# A nanobody at the helical surface of a type III secretion protein

The binder, a 124-residue nanobody, covers a helical surface of a type III secretion protein from Burkholderiales, where exposed hydrophobic side chains lie among small polar and charged ones. Every structure and every change in binding described here is computed by a model, and none is measured.

Target sequence, possibly one domain of the protein: MSSNQNPVLQSLRSLTKKFDASTDGIADFQRRQTNGEQPDPEEFTRLLSQQSVTHSAMNAQFSLLQKPLKTVLNETR

Starting nanobody: QVKLEESGGGLVQAGGSLRLSCAASERTFNLLAVAWFRQAPGAEREFVAVINADGGITYYADSVKGRFTISRDNAKVTVYLQMNNLKREDTAVYFCAVPYLDLSGPSPRYRTYWGQGTQVTVSS

Predicted structure:
Amino acid sequence: MSSNQNPVLQSLRSLTKKFDASTDGIADFQRRQTNGEQPDPEEFTRLLSQQSVTHSAMNAQFSLLQKPLKTVLNETR
Amino acid sequence: QVKLEESGGGLVQAGGSLRLSCAASERTFNLLAVAWFRQAPGAEREFVAVINADGGITYYADSVKGRFTISRDNAKVTVYLQMNNLKREDTAVYFCAVPYLDLSGPSPRYRTYWGQGTQVTVSS
Repeated sequence: MSSNQNPVLQSLRSLTKKFDASTDGIADFQRRQTNGEQPDPEEFTRLLSQQSVTHSAMNAQFSLLQKPLKTVLNETR
Repeated sequence: QVKLEESGGGLVQAGGSLRLSCAASERTFNLLAVAWFRQAPGAEREFVAVINADGGITYYADSVKGRFTISRDNAKVTVYLQMNNLKREDTAVYFCAVPYLDLSGPSPRYRTYWGQGTQVTVSS
């Protein structure tokens, strides 16, 4: 059964995509800089913040998955 | 909202040094990249330096490389800009800024928190 219905797992997948996008954007900025392009440093600052914020949010969601889960048992009563 | 407070500006002779501070009251500042920008009279605001949340990535404008160092102390919720070998062209109001793309909502939103600025004046 797909885990897409679990809200915590759905949140983690969305956050992981955003984290990966920010990581790719950071690498692209550094490549463009090395190639002599003049990429926007304000965009770079935003990507660095996005990476850190999504990483922190992912850690919070992982903590929720590690706690004992009791919700399924209530439905089988 | 994050409130930013710059300090450390002043009048200094060419060749001298200053250290600017950008302090915040909210610990969420420690999760954010922080940049310094500057604006001379009659000019557009220009980028100076940026540091990421844990200090592992820094990036500098070409005009300040080798002379300025950005750093942070997350225990004090503060980012610093050490400015050495100051030149007349470094005269400007210096702002700390926290631009980021907020992903917590249903769609990405651009946000920027700015300080009030601190004046740096370099005399010959």

Numbering is sequential along each chain and follows no antibody scheme. At the start, the binder's CDR1 lies by the target's L48, S49 and S52, and CDR2 covers F29, Q33, F44, T45 and L48. CDR3 reaches T45 and R46, while the binder's framework residue F47 rests on the target's P41. Each variant is built on the baseline, the best design so far, and compared with it.

## 1. I57A

The binder's I57, in CDR2, rests against the target's L48, and this replacement trims it to a methyl group. Predicted binding with I57A worsens, so the baseline stays.

The model cannot place the variant reliably, which leaves its contacts unknown. Alanine is probably too short to shield the exposed leucine from water.

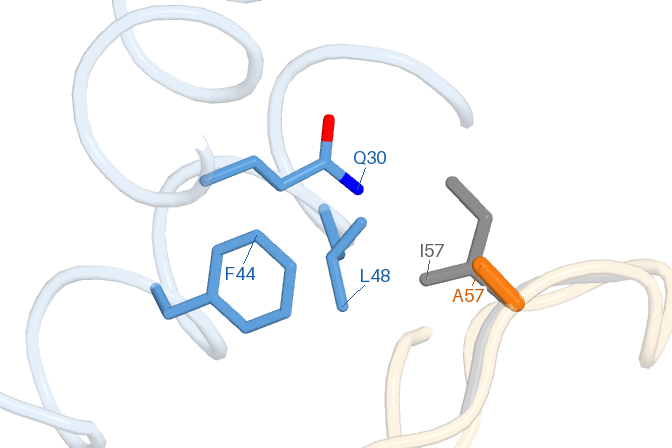
I57A, laid onto the baseline pose near the target's F44 and L48, with the old side chain gray, the new one orange and target residues blue. Each close-up shows one of several predicted models, with close polar atoms joined by dashes; the text counts only contacts that most of the models share.

## 2. A33W

A33, in CDR1, nestles against the target's L48 and S49, and its backbone hydrogen-bonds to S49. With A33W, the binder's modelled hold on the target loosens sharply, and the replacement is dropped.

No dependable pose emerges. A backbone hydrogen bond requires a close approach, which likely leaves no room for tryptophan's double ring.

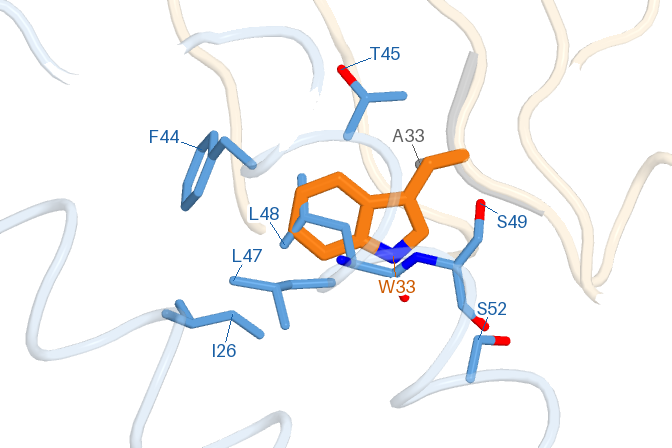
A33W, overlaid on the baseline pose beside the target's T45, L48 and S49.

## 3. L31K/I57F/G105S

L31, in CDR1, hydrogen-bonds through its backbone to the target's S52. I57 touches the target's L48, and G105, in CDR3, has no lasting contact. The L31K/I57F/G105S change seems to hurt predicted binding, and it is set aside.

The variant's placement is uncertain. A new charge, a bulkier ring or a less flexible loop could each contribute, and their effects cannot be separated.

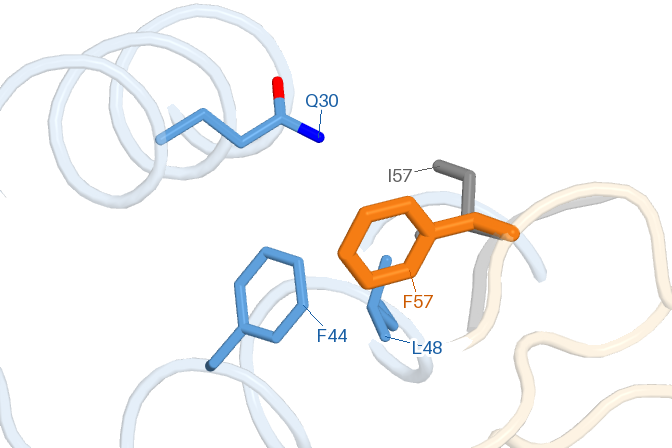
I57F, superimposed on the baseline pose near the target's F44 and L48.

## 4. A33T/P99N/T112A

A33 sits against the target's L48 and S49. In CDR3, P99 leans on the target's T45 and T112 grazes E42. The model says A33T/P99N/T112A weakens the interface, so the baseline stands.

There is no trustworthy geometry to inspect. Threonine may crowd position 33, or asparagine may be too polar for the spot proline filled, but neither is tested alone.

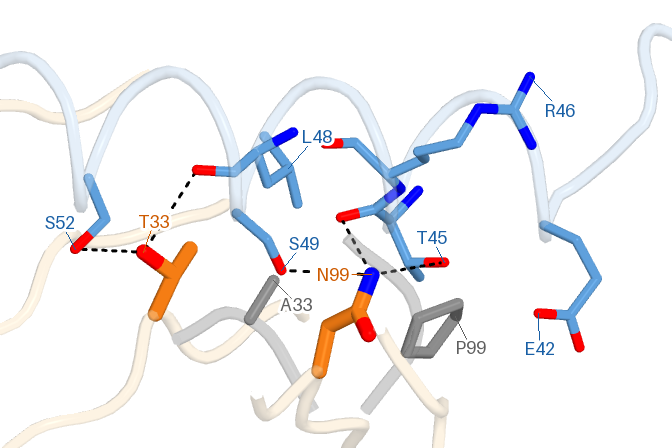
A33T and P99N, with the target's T45, R46, L48 and S49.

## 5. L31I

L31 meets the target's S52 through its backbone, and isoleucine moves the side chain's branch closer to that backbone. Predicted binding with L31I holds about level, and the baseline keeps leucine.

I31 touches the target's V53, while the hydrogen bond to S52 no longer appears. The new hydrophobic contact may roughly make up for the lost polar one.

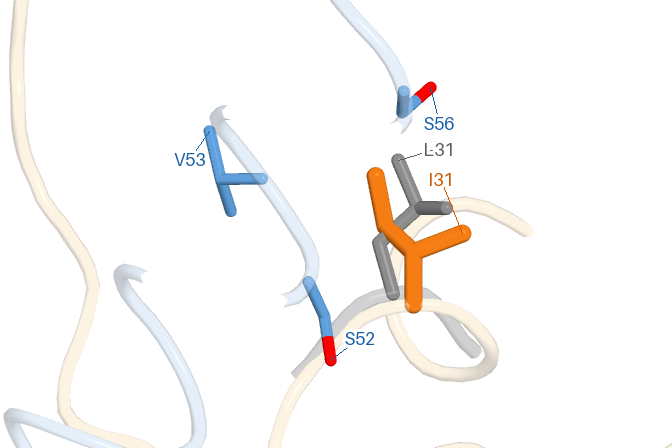
L31I, beside the target's S52, V53 and S56.

## 6. A33K

Lysine puts a long, positively charged side chain where A33 meets the target's L48 and S49. With A33K, the binder's computed hold loosens greatly, and alanine stays.

The model finds no settled arrangement. Lysine and tryptophan differ chemically but are both large, which points to limited space. Burying a charge beside L48 would likely add to the cost.

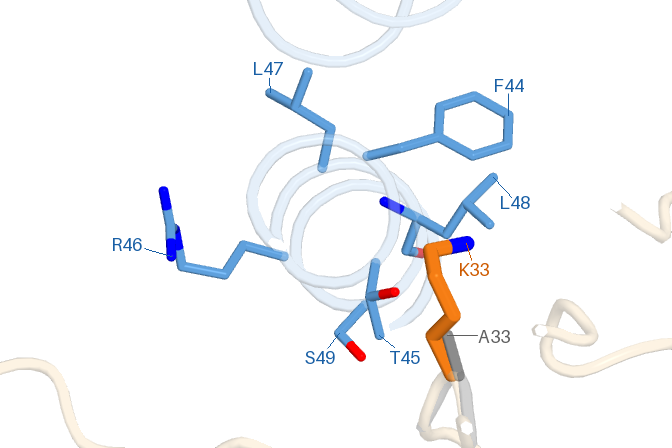
A33K, laid onto the baseline pose among the target's T45, L48 and S49.

## 7. V50L

V50, in CDR2, fits against the target's F44, T45 and L48. Leucine is also hydrophobic but is a carbon larger and branches farther out. The V50L change seems to hurt modelled binding and is not kept.

The resulting pose is unreliable. Valine probably fills this space already, so a longer side chain may push the surfaces apart.

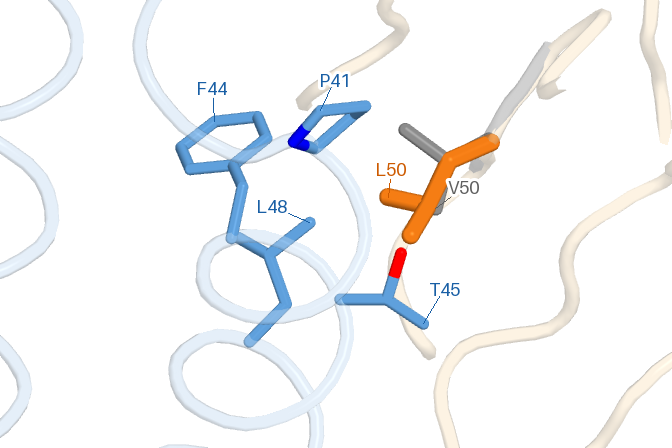
V50L, overlaid on the baseline pose by the target's F44, T45 and L48.

## 8. Y59N

The ring of Y59, in CDR2, lies against the target's F29, Q33 and F44. The model says Y59N weakens the interface severely, leaving the baseline in place.

It offers no firm placement for the variant. The target's phenylalanines form a hydrophobic patch, and a short, polar asparagine is likely a poor cover for it.

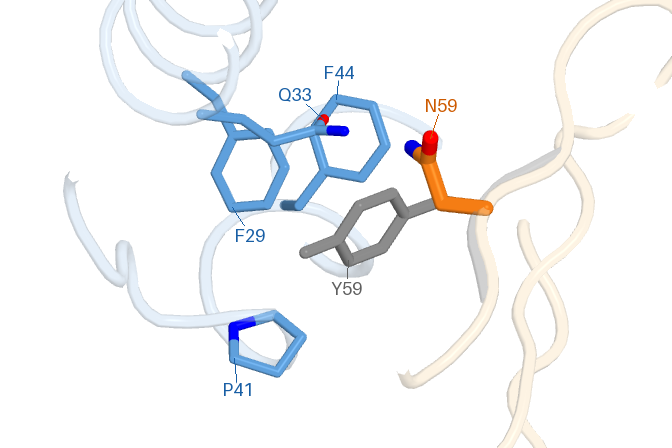
Y59N, superimposed on the baseline pose facing the target's F29, Q33 and F44.

## 9. A33D/A53P/Y100E

A33 touches the target's L48 and S49, A53 in CDR2 just brushes S52, and Y100 in CDR3 has no consistent partner. Predicted binding with A33D/A53P/Y100E worsens, and none of the three is retained.

The docking is again uncertain. Aspartate would be costly to bury beside L48, though proline's backbone constraint or the second negative charge could also matter.

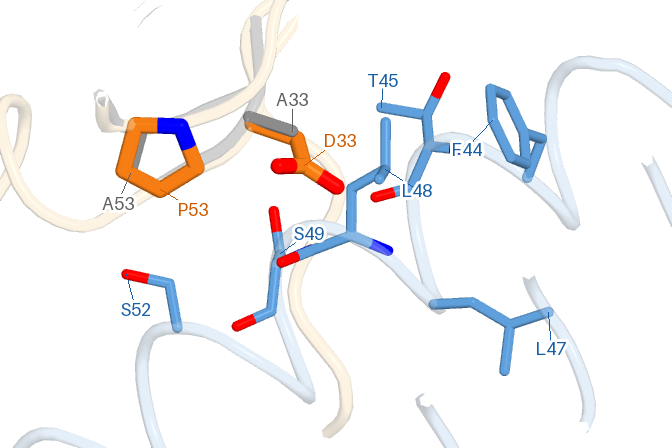
A33D and A53P, laid onto the baseline pose near the target's L48, S49 and S52.

## 10. L31F

Phenylalanine brings an aromatic ring to L31, whose backbone bonds to the target's S52. With L31F, the binder's predicted hold loosens, so leucine remains.

No reliable contacts can be read. Since isoleucine is tolerated here, the rigid ring's size or shape is a likelier problem than its hydrophobicity.

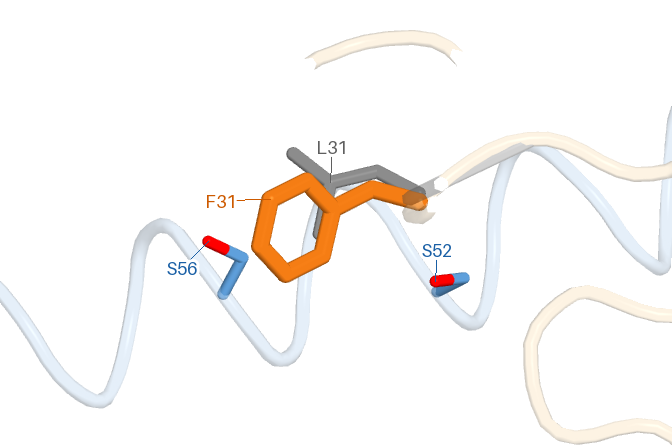
L31F, overlaid on the baseline pose beside the target's S52 and S56.

## 11. L101I

L101, in CDR3, makes no persistent contact with the target, and isoleucine changes only its branching. The L101I change seems to help predicted binding a great deal, and this variant becomes the baseline.

I101 now rests on the target's S49. That contact alone hardly explains so large a gain. Branching next to the backbone restricts a residue's conformations, so isoleucine may steady CDR3 in a shape that suits the helix.

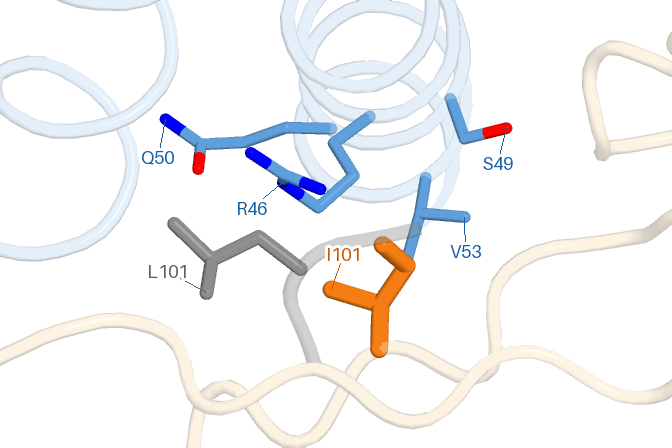
L101I, with the target's R46, S49, Q50 and V53.

## 12. L31M/A33S/P99I

In the new baseline, L31 bonds to the target's S52 and touches S56. A33 meets T45, L48 and S49, with its backbone bond to S49, and P99 lies against T45 and R46. The model says L31M/A33S/P99I weakens the interface greatly, so the baseline keeps L101I as its only replacement.

M31 merely skims the target's S52 and S56, S33 retains only S49, and both backbone hydrogen bonds disappear. The binder's N52 also leaves the target's L48. I99 meets R46, S49 and Q50, and the binder's P108 gains the target's K18. These new contacts apparently cannot offset a loosened CDR1, though no single replacement can be blamed.

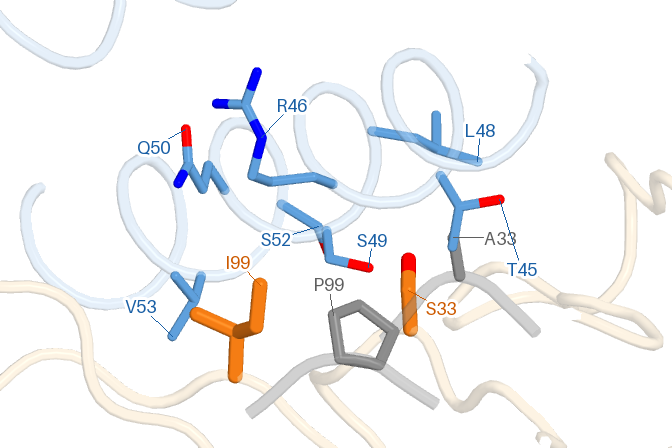
A33S and P99I, along the target's T45, R46, L48, S49 and Q50.

## 13. P108V

P108, in CDR3, sits against the target's Q50. Predicted binding with P108V improves, and it joins L101I in the baseline.

V108 keeps Q50 and adds the target's K18, while the binder's I101 now also reaches V53. Valine may suit the hydrocarbon stems of lysine and glutamine, and removing proline's ring may let the loop settle closer.

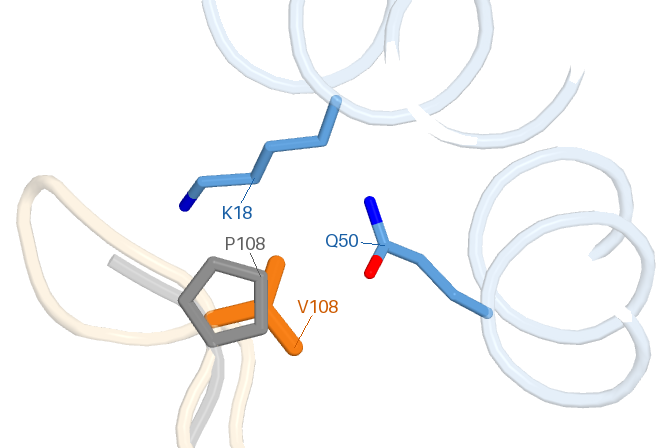
P108V, next to the target's K18 and Q50.

## 14. Y59L/P99L/L103R

Y59 covers the target's F29, Q33 and F44, and P99 now touches T45, R46 and S49. L103, in CDR3, lies on the target's V53 and T54 and hydrogen-bonds to K18 through its backbone. With Y59L/P99L/L103R, the binder's modelled hold loosens drastically, and the baseline is unchanged.

The model cannot settle on a pose. Arginine is a plausible suspect because it puts a positive charge on a hydrophobic contact near K18, but its effect is not isolated.

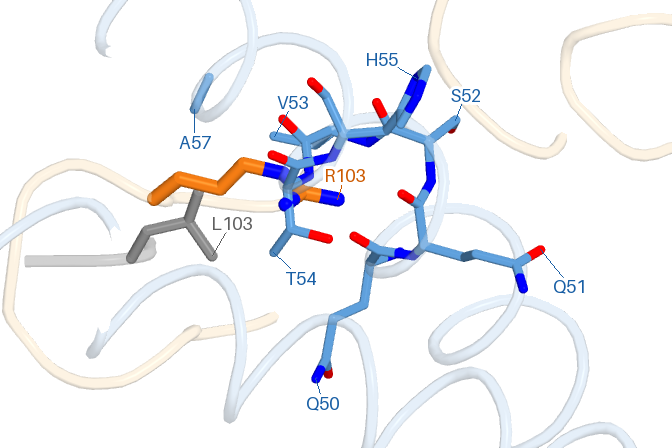
L103R, superimposed on the baseline pose near the target's V53, T54 and A57.

## 15. Y59L/P99I/Y100R

Y59 again starts against the target's F29, Q33 and F44, and P99 against T45, R46 and S49, while Y100 has no regular contact. The Y59L/P99I/Y100R change seems to help predicted binding, and all three replacements enter the baseline.

L59 gives up Q33 but still covers F29 and F44, suggesting that a nonaromatic hydrophobic side chain can serve this patch. I99 meets T45 and R46, R100 finds no stable partner, and the binder's I101 gains the target's R46. Meanwhile, A33 loses its snug contact with T45 and S49, and the binder's Y110 loses a hydrogen bond to Q50.

These mixed changes do not clearly explain the gain or show which replacement earns it. Y59L and P99I each appear earlier in much poorer variants, so their effects likely depend on, or are masked by, the accompanying replacements.

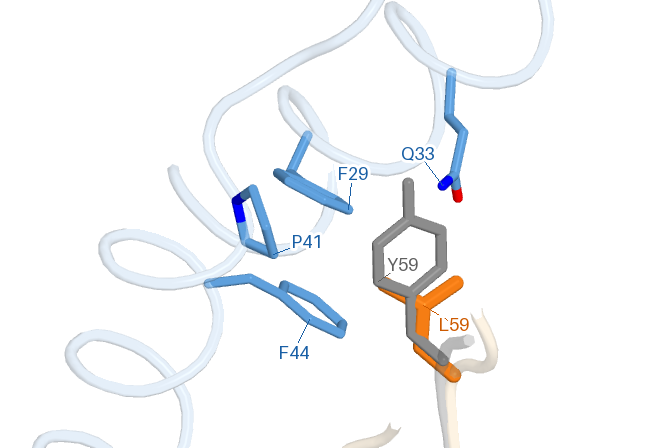
Y59L, facing the target's F29, Q33 and F44.

## 16. L31Y/V50Y/V108I

L31 bonds to the target's S52 and touches S56, V50 fits against F44 and T45, and V108 lies on K18 and Q50. The model says L31Y/V50Y/V108I weakens the interface markedly, and the variant is discarded.

Its binding geometry is unresolved. All three side chains grow, and crowding would fit the earlier results for L31F and V50L. V108I cannot be judged separately.

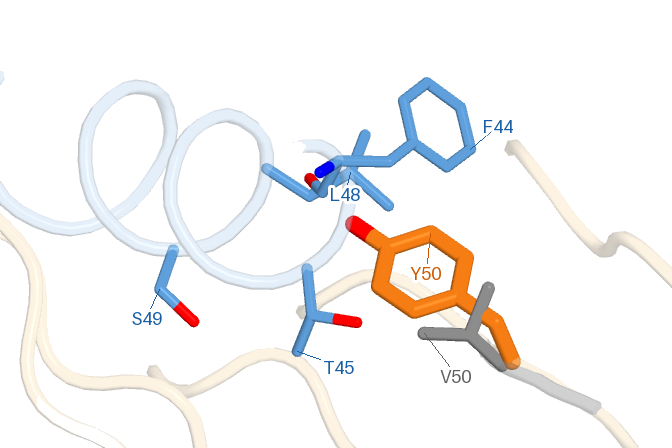
V50Y, laid onto the baseline pose among the target's F44, T45 and L48.

## What this target wants from a binder

The best design is variant 15, carrying Y59L/P99I/Y100R/L101I/P108V. It is predicted to bind far better than the start, with a confidently modelled interface.

Final sequence: QVKLEESGGGLVQAGGSLRLSCAASERTFNLLAVAWFRQAPGAEREFVAVINADGGITLYADSVKGRFTISRDNAKVTVYLQMNNLKREDTAVYFCAVIRIDLSGPSVRYRTYWGQGTQVTVSS

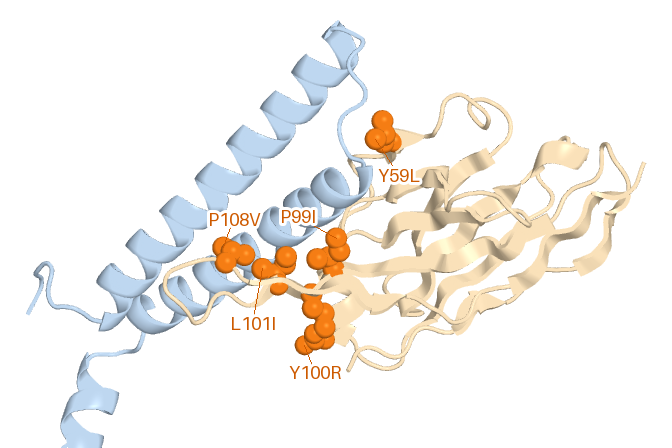
The final complex, with the target pale blue, the binder pale orange and side chains that differ from the start as orange spheres.

The predictions favor hydrophobic cover for the target's F29, F44 and L48, supplied by a compact valine at binder position 50, isoleucine at 57, and leucine or tyrosine at 59. In CDR1, they favor a tiny alanine at 33 and leucine or isoleucine at 31. The final A33 and L31 backbones hydrogen-bond to the target's S49 and S52.

In CDR3, the predictions favor branched aliphatic side chains, most clearly I101 along the target's R46, S49, Q50 and V53, and V108 against K18 and Q50. The binder's I99 covers T45 and R46, and L103 covers L15, V53 and T54. Hydrogen bonds from the L103 and G105 backbones to K18, and from T112 to E42, complete this side of the interface, though their individual worth is untested.

The model disfavors large side chains at binder position 33, extra length at 50, a phenylalanine ring at 31, trimming 57 to alanine and a short polar residue at 59. A charge at 103 is also suspect, on weaker evidence. Overall, it favors hydrophobic side chains whose size and branching let the binder's loops lie close to the target's helices.